Client: A tyrosine on a helix of the bacterial ribonuclease VapC stands out at the site my minibinder is meant to cover.

The target is: MSTHLVDANVLIALLIPDHEHHKAAESWAGGLAEEDLIASDSVVEGAFTRYAVRIGHRAAQVQYALRRVHEMPRWRFWPDVLPYADCDLATVRGHRQVTDSYLASLARHHGGRLTTFDRALAARFPDIVDLVGSGHPGK

The starting binder is: MNVKELIKEFLEKYENKKANNLGDWLRIIVDALEVLQKFGDSEDDYESEEEFEKEMDKLYEFFDKFFEDKLKKYKEQQ

Computed backbone of the complex, before any changes:
């Protein structure tokens, strides 16, 4: 059993049908092993919420969708209990890598993995980060 | 489109569809969000915010029941 934390871009792709990577994200989720779980945290959901409101969704409707997502049998909401003082920022070279490194550390803290579209992020944390669309279903 | 028509269209697609994997569950949620958005876009067609919200509440009540029943059926398979 593996639990897969999704980054913000994967969550957006999963929940927004017009996203250019929607089909790839949907296929990834549908291809997960029966025992596997998907996770989100407040950082990722916050980014999704900001994105959805920006493109015209009502905030109450976004909240409703997130409540339904949290009720899915194979979805987990992970509290952000890992302080930034304790996460692994050793490979951060610029400000745009900070959140990604936190999410990788959070996944490790919860004994799970992180899923992303970002090849550079996967290269920085090859032990714990998976790419969407690696080309082979059933990882 | 009115609430009754939106519910009818959603049920035609999902009333008898099993949600056997994470992708199926997410697709149902995504389509429910799209229905809510489509109805939300009709706010200007209502005489008052109260009338609009009353119809929106019917839609939320429908989805609450729909997802509750899907979850119950899923748990009965476990």
């Amino acid at each position: 059993m593996s639990t897969h934390l999704v980054d913000a871009n994967v969550l957006i792709a999963l929940l927004i049908p017009d996203h250019e990577h929607h089909k790839a994200a949907e296929s990834w989720a549908g291809g997960l092993a029966e025992e596997d779980l998907i996770a989100s945290d407040s950082v990722v959901e916050g980014a999704f919420t900001r994105y959805a409101v920006r493109i015209g969704h009502r905030a109450a409707q976004v909240q409703y969708a997130l409540r339904r997502v949290h009720e899915m049998p194979r979805w987990r909401f992970w509290p952000d209990v890992l302080p930034y003082a304790d996460c692994d920022l050793a490979t951060v070279r610029g400000h745009r890598q900070v959140t990604d490194s936190y999410l990788a550390s959070l996944a490790r803290h919860h004994g799970g993995r992180l899923t992303t579209f970002d090849r550079a992020l996967a290269a920085r944390f090859p032990d714990i980060v998976d790419l969407v669309g690696s080309g082979h279903p059933g990882k | 489109m009115n609430v009754k028509e939106l519910i009818k269209e959603f049920l035609e697609k999902y009333e008898n569809k099993k949600a056997n994997n994470l992708g199926d569950w997410l697709r149902i949620i995504v389509d429910a969000l799209e229905v809510l958005q489509k109805f939300g876009d009709s706010e200007d067609d209502y005489e008052s915010e109260e009338e609009f919200e009353k119809e929106m509440d019917k839609l939320y009540e429908f989805f609450d029941k729909f997802f509750e029943d899907k979850l119950k059926k899923y748990k009965e398979q476990q």

Consultant: That is the target's Tyr64, which faces binder helix 3, while binder helix 2 lies across the target's Leu14, Leu15 and Met72. Every structure and effect on binding here is computed, not measured. Substitutions are always in the binder, and each design is built on and compared with the best design so far.

Client: What do Leu26→Ala, Tyr60→Met and Tyr74→Glu do? The old residues touch the target's Leu14, Met72 and Trp75; Tyr64; and Pro73, respectively.

Consultant: By the model, this design is less likely to bind. Ala26 reaches only the target's Leu14, while the other two keep their partners. Lost hydrophobic contact may contribute.

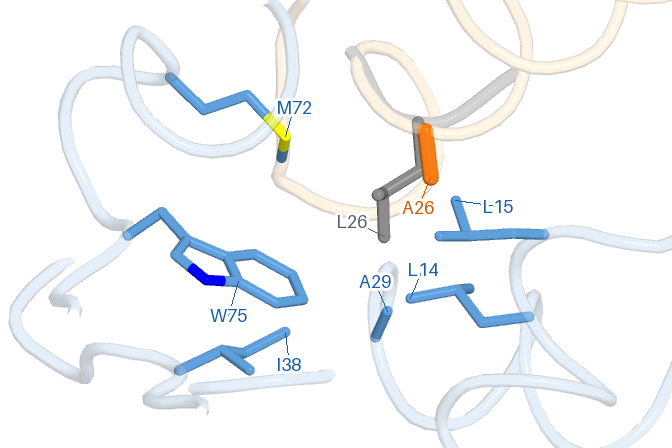
Leu26→Ala near the target's Leu14, Met72 and Trp75, with the old side chain gray, the new orange and target residues blue. These views use one predicted model apiece and draw its polar contacts as dashes; the description keeps to bonds found in a majority of the models.

Client: And Leu33→Arg, Tyr60→Trp and Leu71→Phe? Leu33 meets the target's His57, Gln61 and Ala65, and Leu71 its Pro73.

Consultant: Binding becomes much less likely in the model. Arg33 adds a hydrogen bond to the target's His57, Trp60 stays on Tyr64, and Phe71 adds Glu71 and Met72. These gains don't explain the drop, though three larger side chains may crowd the fit.

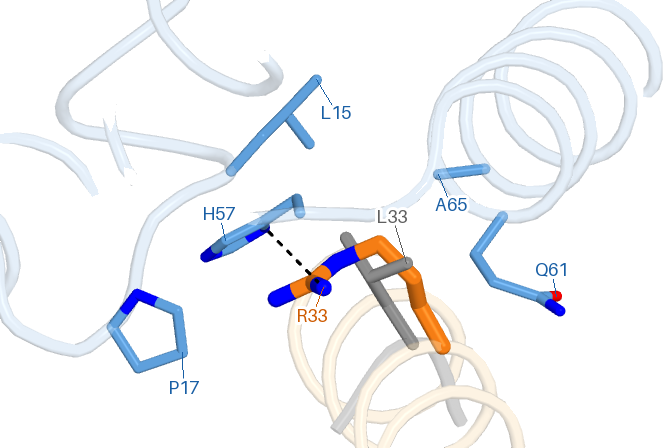
Leu33→Arg beside the target's His57, Gln61 and Ala65.

Client: What about Leu22→Met with Tyr60→Phe? Leu22 rests against the target's Ile38 and Arg74.

Consultant: The model finds it about as likely to bind. Met22 also reaches the target's Ala29, Met72 and Trp75, and Phe60 stays on Tyr64, so the hydroxyl at 60 seems dispensable.

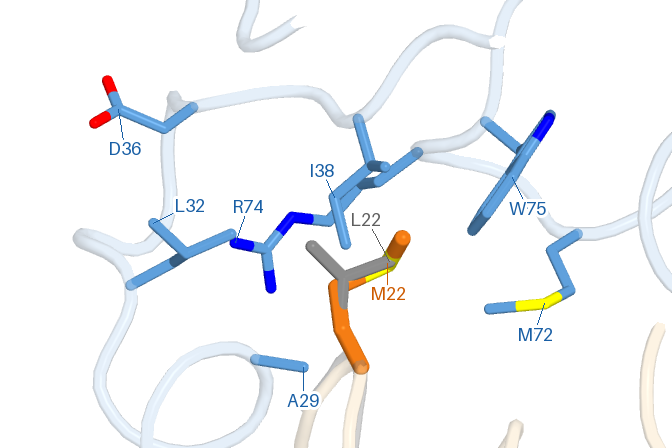
Leu22→Met near the target's Ile38, Arg74 and Trp75.

Client: Take Trp25→Tyr and Tyr60→Asn. Trp25 covers the target's Met72 and Pro73.

Consultant: That is less likely to bind, by the model. Tyr25 loses the target's Pro73, Asn60 only grazes Tyr64, and binder Asp64 loses its salt bridge to Arg68. Smaller side chains probably bury less surface.

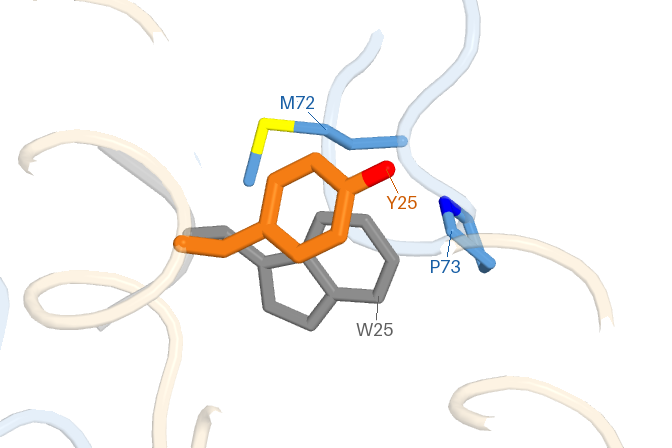
Trp25→Tyr beside the target's Met72 and Pro73.

Client: How about Val30→Leu and Asp64→Ile? Val30 touches the target's Leu15 and Pro17; Asp64 hydrogen-bonds to its Tyr64 and pairs with Arg68.

Consultant: The predicted chance of binding falls sharply. Leu30 keeps only the target's Leu15, and Ile64 hardly reaches either partner. Losing the aspartate's polar bonds is a plausible cause.

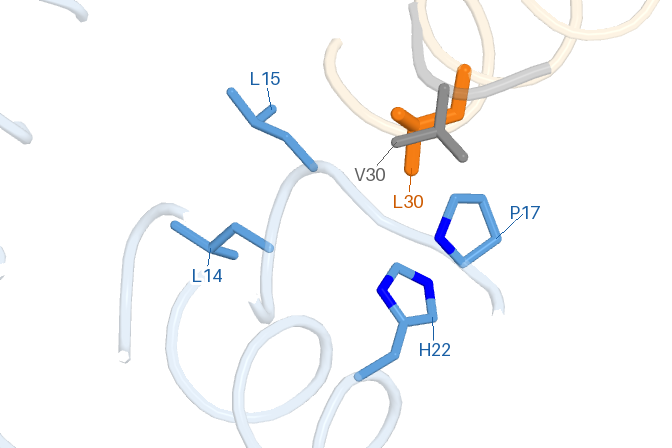
Val30→Leu near the target's Leu15 and Pro17.

Client: Suppose we make Gln37→Thr and Asp64→Pro, where Gln37 hydrogen-bonds to the target's His57.

Consultant: The model makes binding far less likely. Thr37 keeps that bond, but Pro64 has only nonpolar contact with the target's Tyr64 and Arg68, and may strain helix 3. Suspicion again falls on losing Asp64.

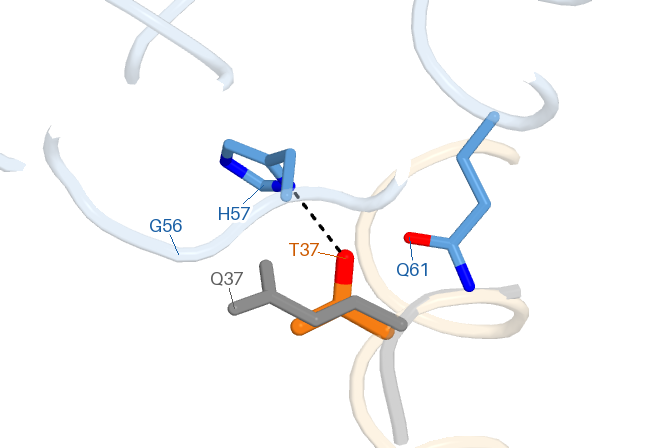
Gln37→Thr near the target's Gly56, His57 and Gln61.

Client: And Leu33→Lys with Phe67→His? Phe67 lies against the target's Arg68.

Consultant: Predicted binding is about unchanged. Lys33 hydrogen-bonds to the target's His57 and His67 to Tyr64, perhaps offsetting losses such as binder Leu36's backbone bond to Gln61.

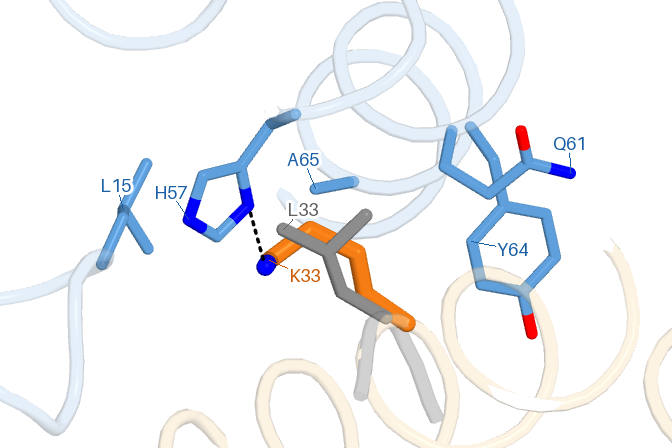
Leu33→Lys among the target's His57, Gln61 and Ala65.

Client: What of Phe67→Val and Leu71→Glu, which start on the target's Arg68 and Pro73?

Consultant: This design is much less likely to bind, by the model. Val67 keeps the target's Arg68, but binder Glu71 scarcely meets Pro73, which Trp25 and Tyr74 also lose. Repulsion from the target's own Glu71 may contribute.

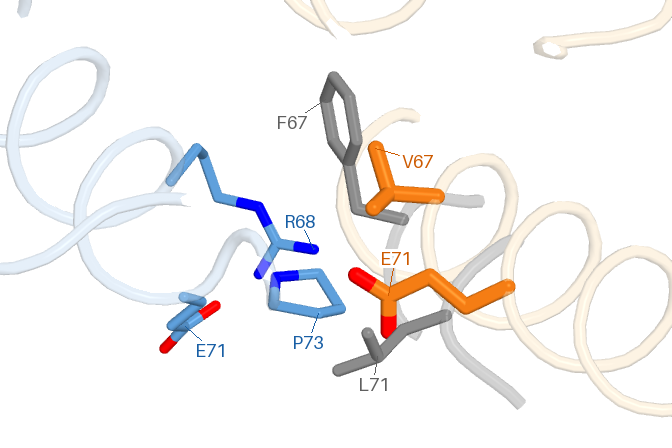
Leu71→Glu and Phe67→Val near the target's Arg68, Glu71 and Pro73.

Client: Consider Leu22→Phe and Leu36→Met. Leu36 contacts the target's Gln61 and Tyr64.

Consultant: The model rates binding less likely. Met36 preserves those contacts, while Phe22 spreads onto the target's Ala29, Met72 and Trp75. Met22 reaches the same residues, so contacts alone don't explain it.

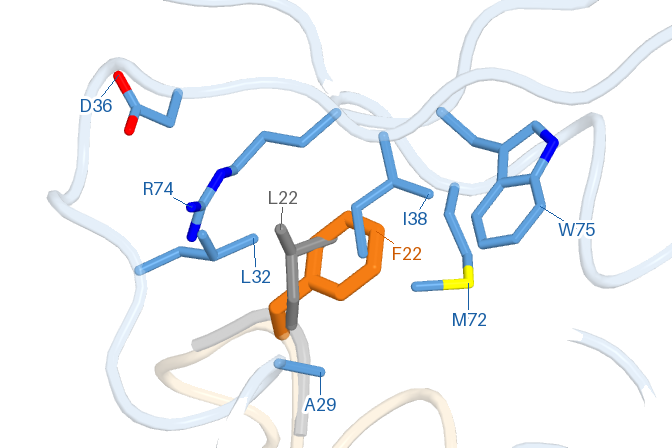
Leu22→Phe near the target's Ala29, Ile38 and Trp75.

Client: And Leu22→Ile, on the target's Ile38 and Arg74, with the same Leu36→Met?

Consultant: It is about as likely to bind as the best design so far, by the model. Ile22 keeps both partners and adds the target's Met72. This points to Phe22 in the previous design, whose rigid ring may fit poorly.

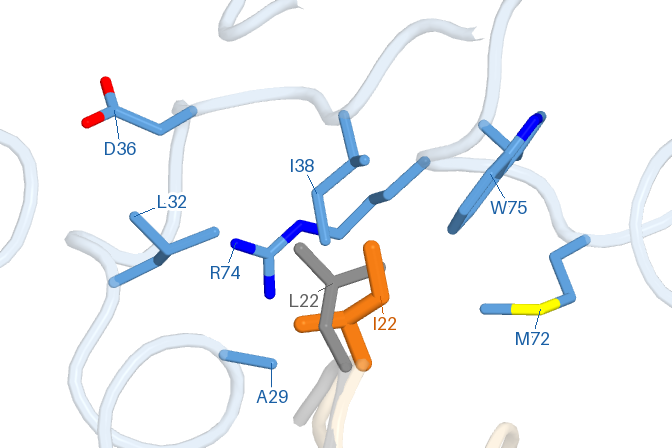
Leu22→Ile near the target's Ile38, Met72 and Arg74.

Client: What if Leu33→Lys comes with Met56→Arg? Met56 just brushes the target's Gln61.

Consultant: Binding is less likely in the model. Lys33 now holds only the target's Ala65, and Arg56 has no lasting contact. Lysine's fit at 33 seems to depend on the accompanying substitution.

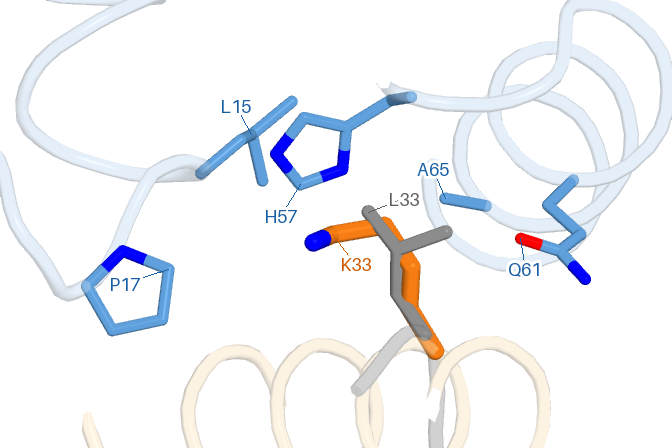
Leu33→Lys near the target's His57, Gln61 and Ala65.

Client: Take Arg27→Phe, Phe52→Leu and Leu71→Val. Arg27 pairs with the target's Glu26, Phe52 grazes its Arg58, and Leu71 covers its Pro73.

Consultant: The model sees a far lower chance of binding. The salt bridge goes, Leu52 loses contact, and Val71 hardly reaches the target's Pro73. Any of these could matter.

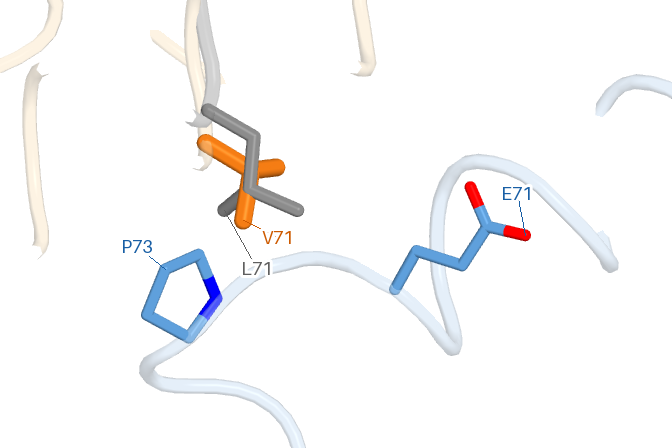
Leu71→Val beside the target's Glu71 and Pro73.

Client: How about Leu22→Ile with Glu34→Asp? Glu34 touches the target's Pro17.

Consultant: The predicted likelihood stays about level. Ile22 again adds the target's Met72, and the shorter Asp34 loses Pro17, suggesting that contact matters little.

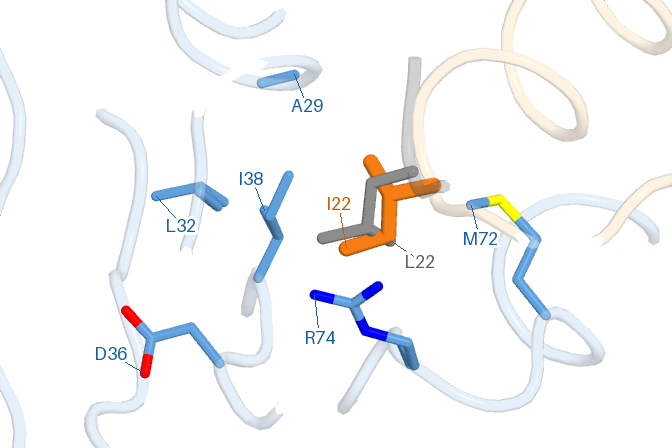
Leu22→Ile beside the target's Ile38, Met72 and Arg74.

Client: And Leu22→Glu with Val30→Phe, which start on the target's Ile38 and Arg74, and its Leu15 and Pro17?

Consultant: By the model, binding is less likely. Glu22 gains a salt bridge to the target's Arg74, and Phe30 adds Ile16. Burying a charge or fitting a ring may cost more than these contacts return.

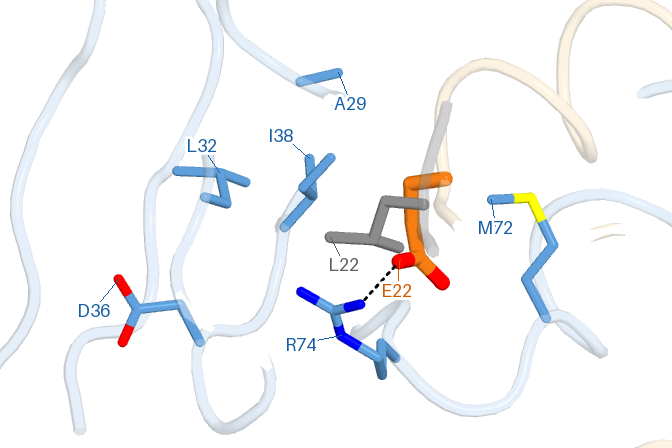
Leu22→Glu near the target's Ile38 and Arg74.

Client: What about Gly23→Ala and Leu71→His? Gly23 skims the target's Glu26, Ala29 and Gly30, and Leu71 is on its Pro73.

Consultant: This is more likely to bind, by the model, and becomes the best design so far, with both substitutions carried forward. Ala23 still makes little contact, and His71 shifts onto the target's Glu71. Alanine may steady helix 2, and histidine may suit that acidic neighbor, but their effects aren't separated.

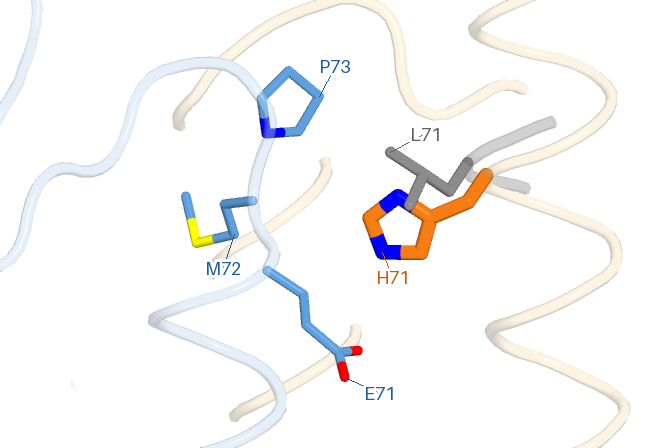
Leu71→His near the target's Glu71, Met72 and Pro73.

Client: From there, what of Leu26→Val and Gln37→Asp? Leu26 now touches only the target's Met72, and Gln37 still bonds to its His57.

Consultant: The model judges binding less likely. Val26 adds the target's Leu14, but Asp37 loses the hydrogen bond. A short acid may suit this loop poorly.

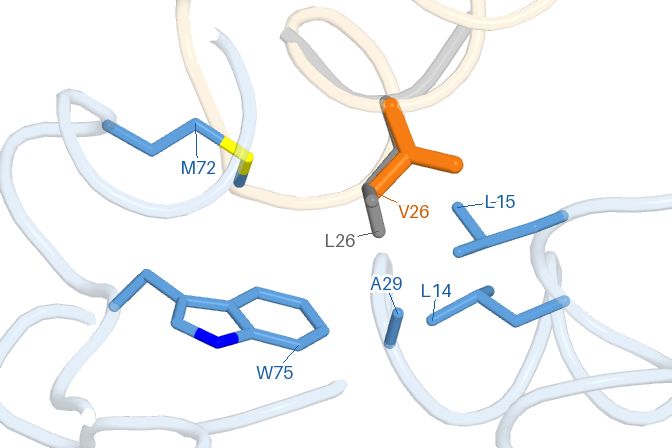
Leu26→Val near the target's Leu14, Leu15 and Met72.

Client: And Leu22→Pro, Val30→Met and Gln37→Lys? These start on the target's Ile38 and Arg74; Leu15 and Pro17; and His57.

Consultant: Binding is more likely in the model, so all three join the best design so far. Pro22 keeps its partners, Met30 trades the target's Pro17 for Phe48, and Lys37 lies along Gly56 and His57 without the hydrogen bond. Binder Leu26 gains Leu14, Leu15 and Val69. Proline may suit the start of helix 2, and flexible methionine may reach deeper, though none earns the credit alone.

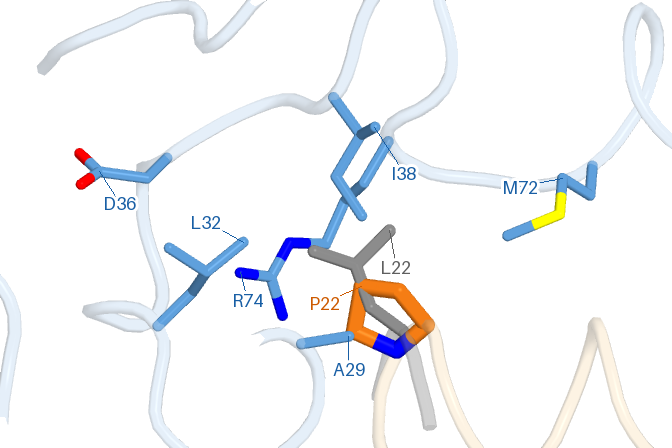
Leu22→Pro near the target's Ile38 and Arg74.

Client: What do Asn2→Ile, Gly40→Ser and Lys58→Glu do? Only Gly40 contacts the target, through a backbone hydrogen bond to its Arg58.

Consultant: The design is about as likely to bind, by the model, and isn't kept. Ser40 retains that bond and adds one to the target's Gln61, while the other two stay clear. The extra bond brings no evident gain.

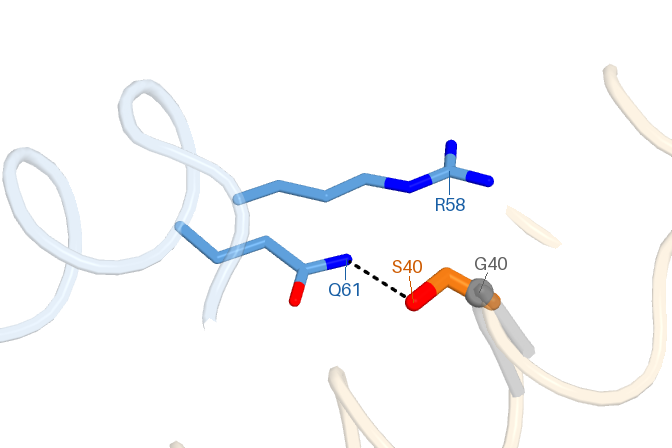
Gly40→Ser beside the target's Arg58 and Gln61.

Client: Which design is best overall?

Consultant: The one with Leu22→Pro, Gly23→Ala, Val30→Met, Gln37→Lys and Leu71→His. The model is confident in its interface and finds it far more likely to bind than the start.

Its sequence is: MNVKELIKEFLEKYENKKANNPADWLRIIMDALEVLKKFGDSEDDYESEEEFEKEMDKLYEFFDKFFEDKHKKYKEQQ

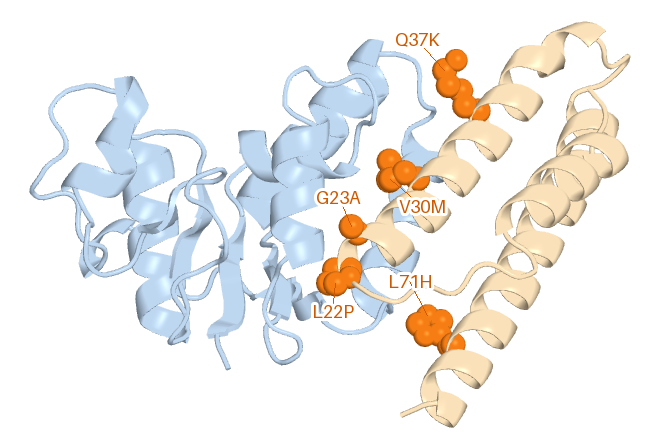
The final complex, with the target pale blue, the binder pale orange and side chains that differ from the start as orange spheres.

Client: So what does this target want?

Consultant: The predictions favor a hydrophobic face on binder helix 2: Trp25, Leu26, Ile29 and Met30 against the target's Leu14, Leu15, Phe48, Val69, Met72 and Pro73, with Leu33 on Ala65. Around it, they favor Arg27 paired with the target's Glu26, Glu43 with its Arg58, and long Lys37 along its His57. The target's Tyr64 suits tyrosine or phenylalanine at binder position 60 and hydrogen bonds from Asp64. Proline at 22, alanine at 23 and histidine at 71 belong to the best combination.

They disfavor a ring as bulky as phenylalanine at 22, and designs that shrink 25 or 26, replace Asp64, or put phenylalanine, valine or glutamate at 71. Most of this comes from combined substitutions, so individual blame is uncertain, and extra contacts alone are no guide to predicted binding.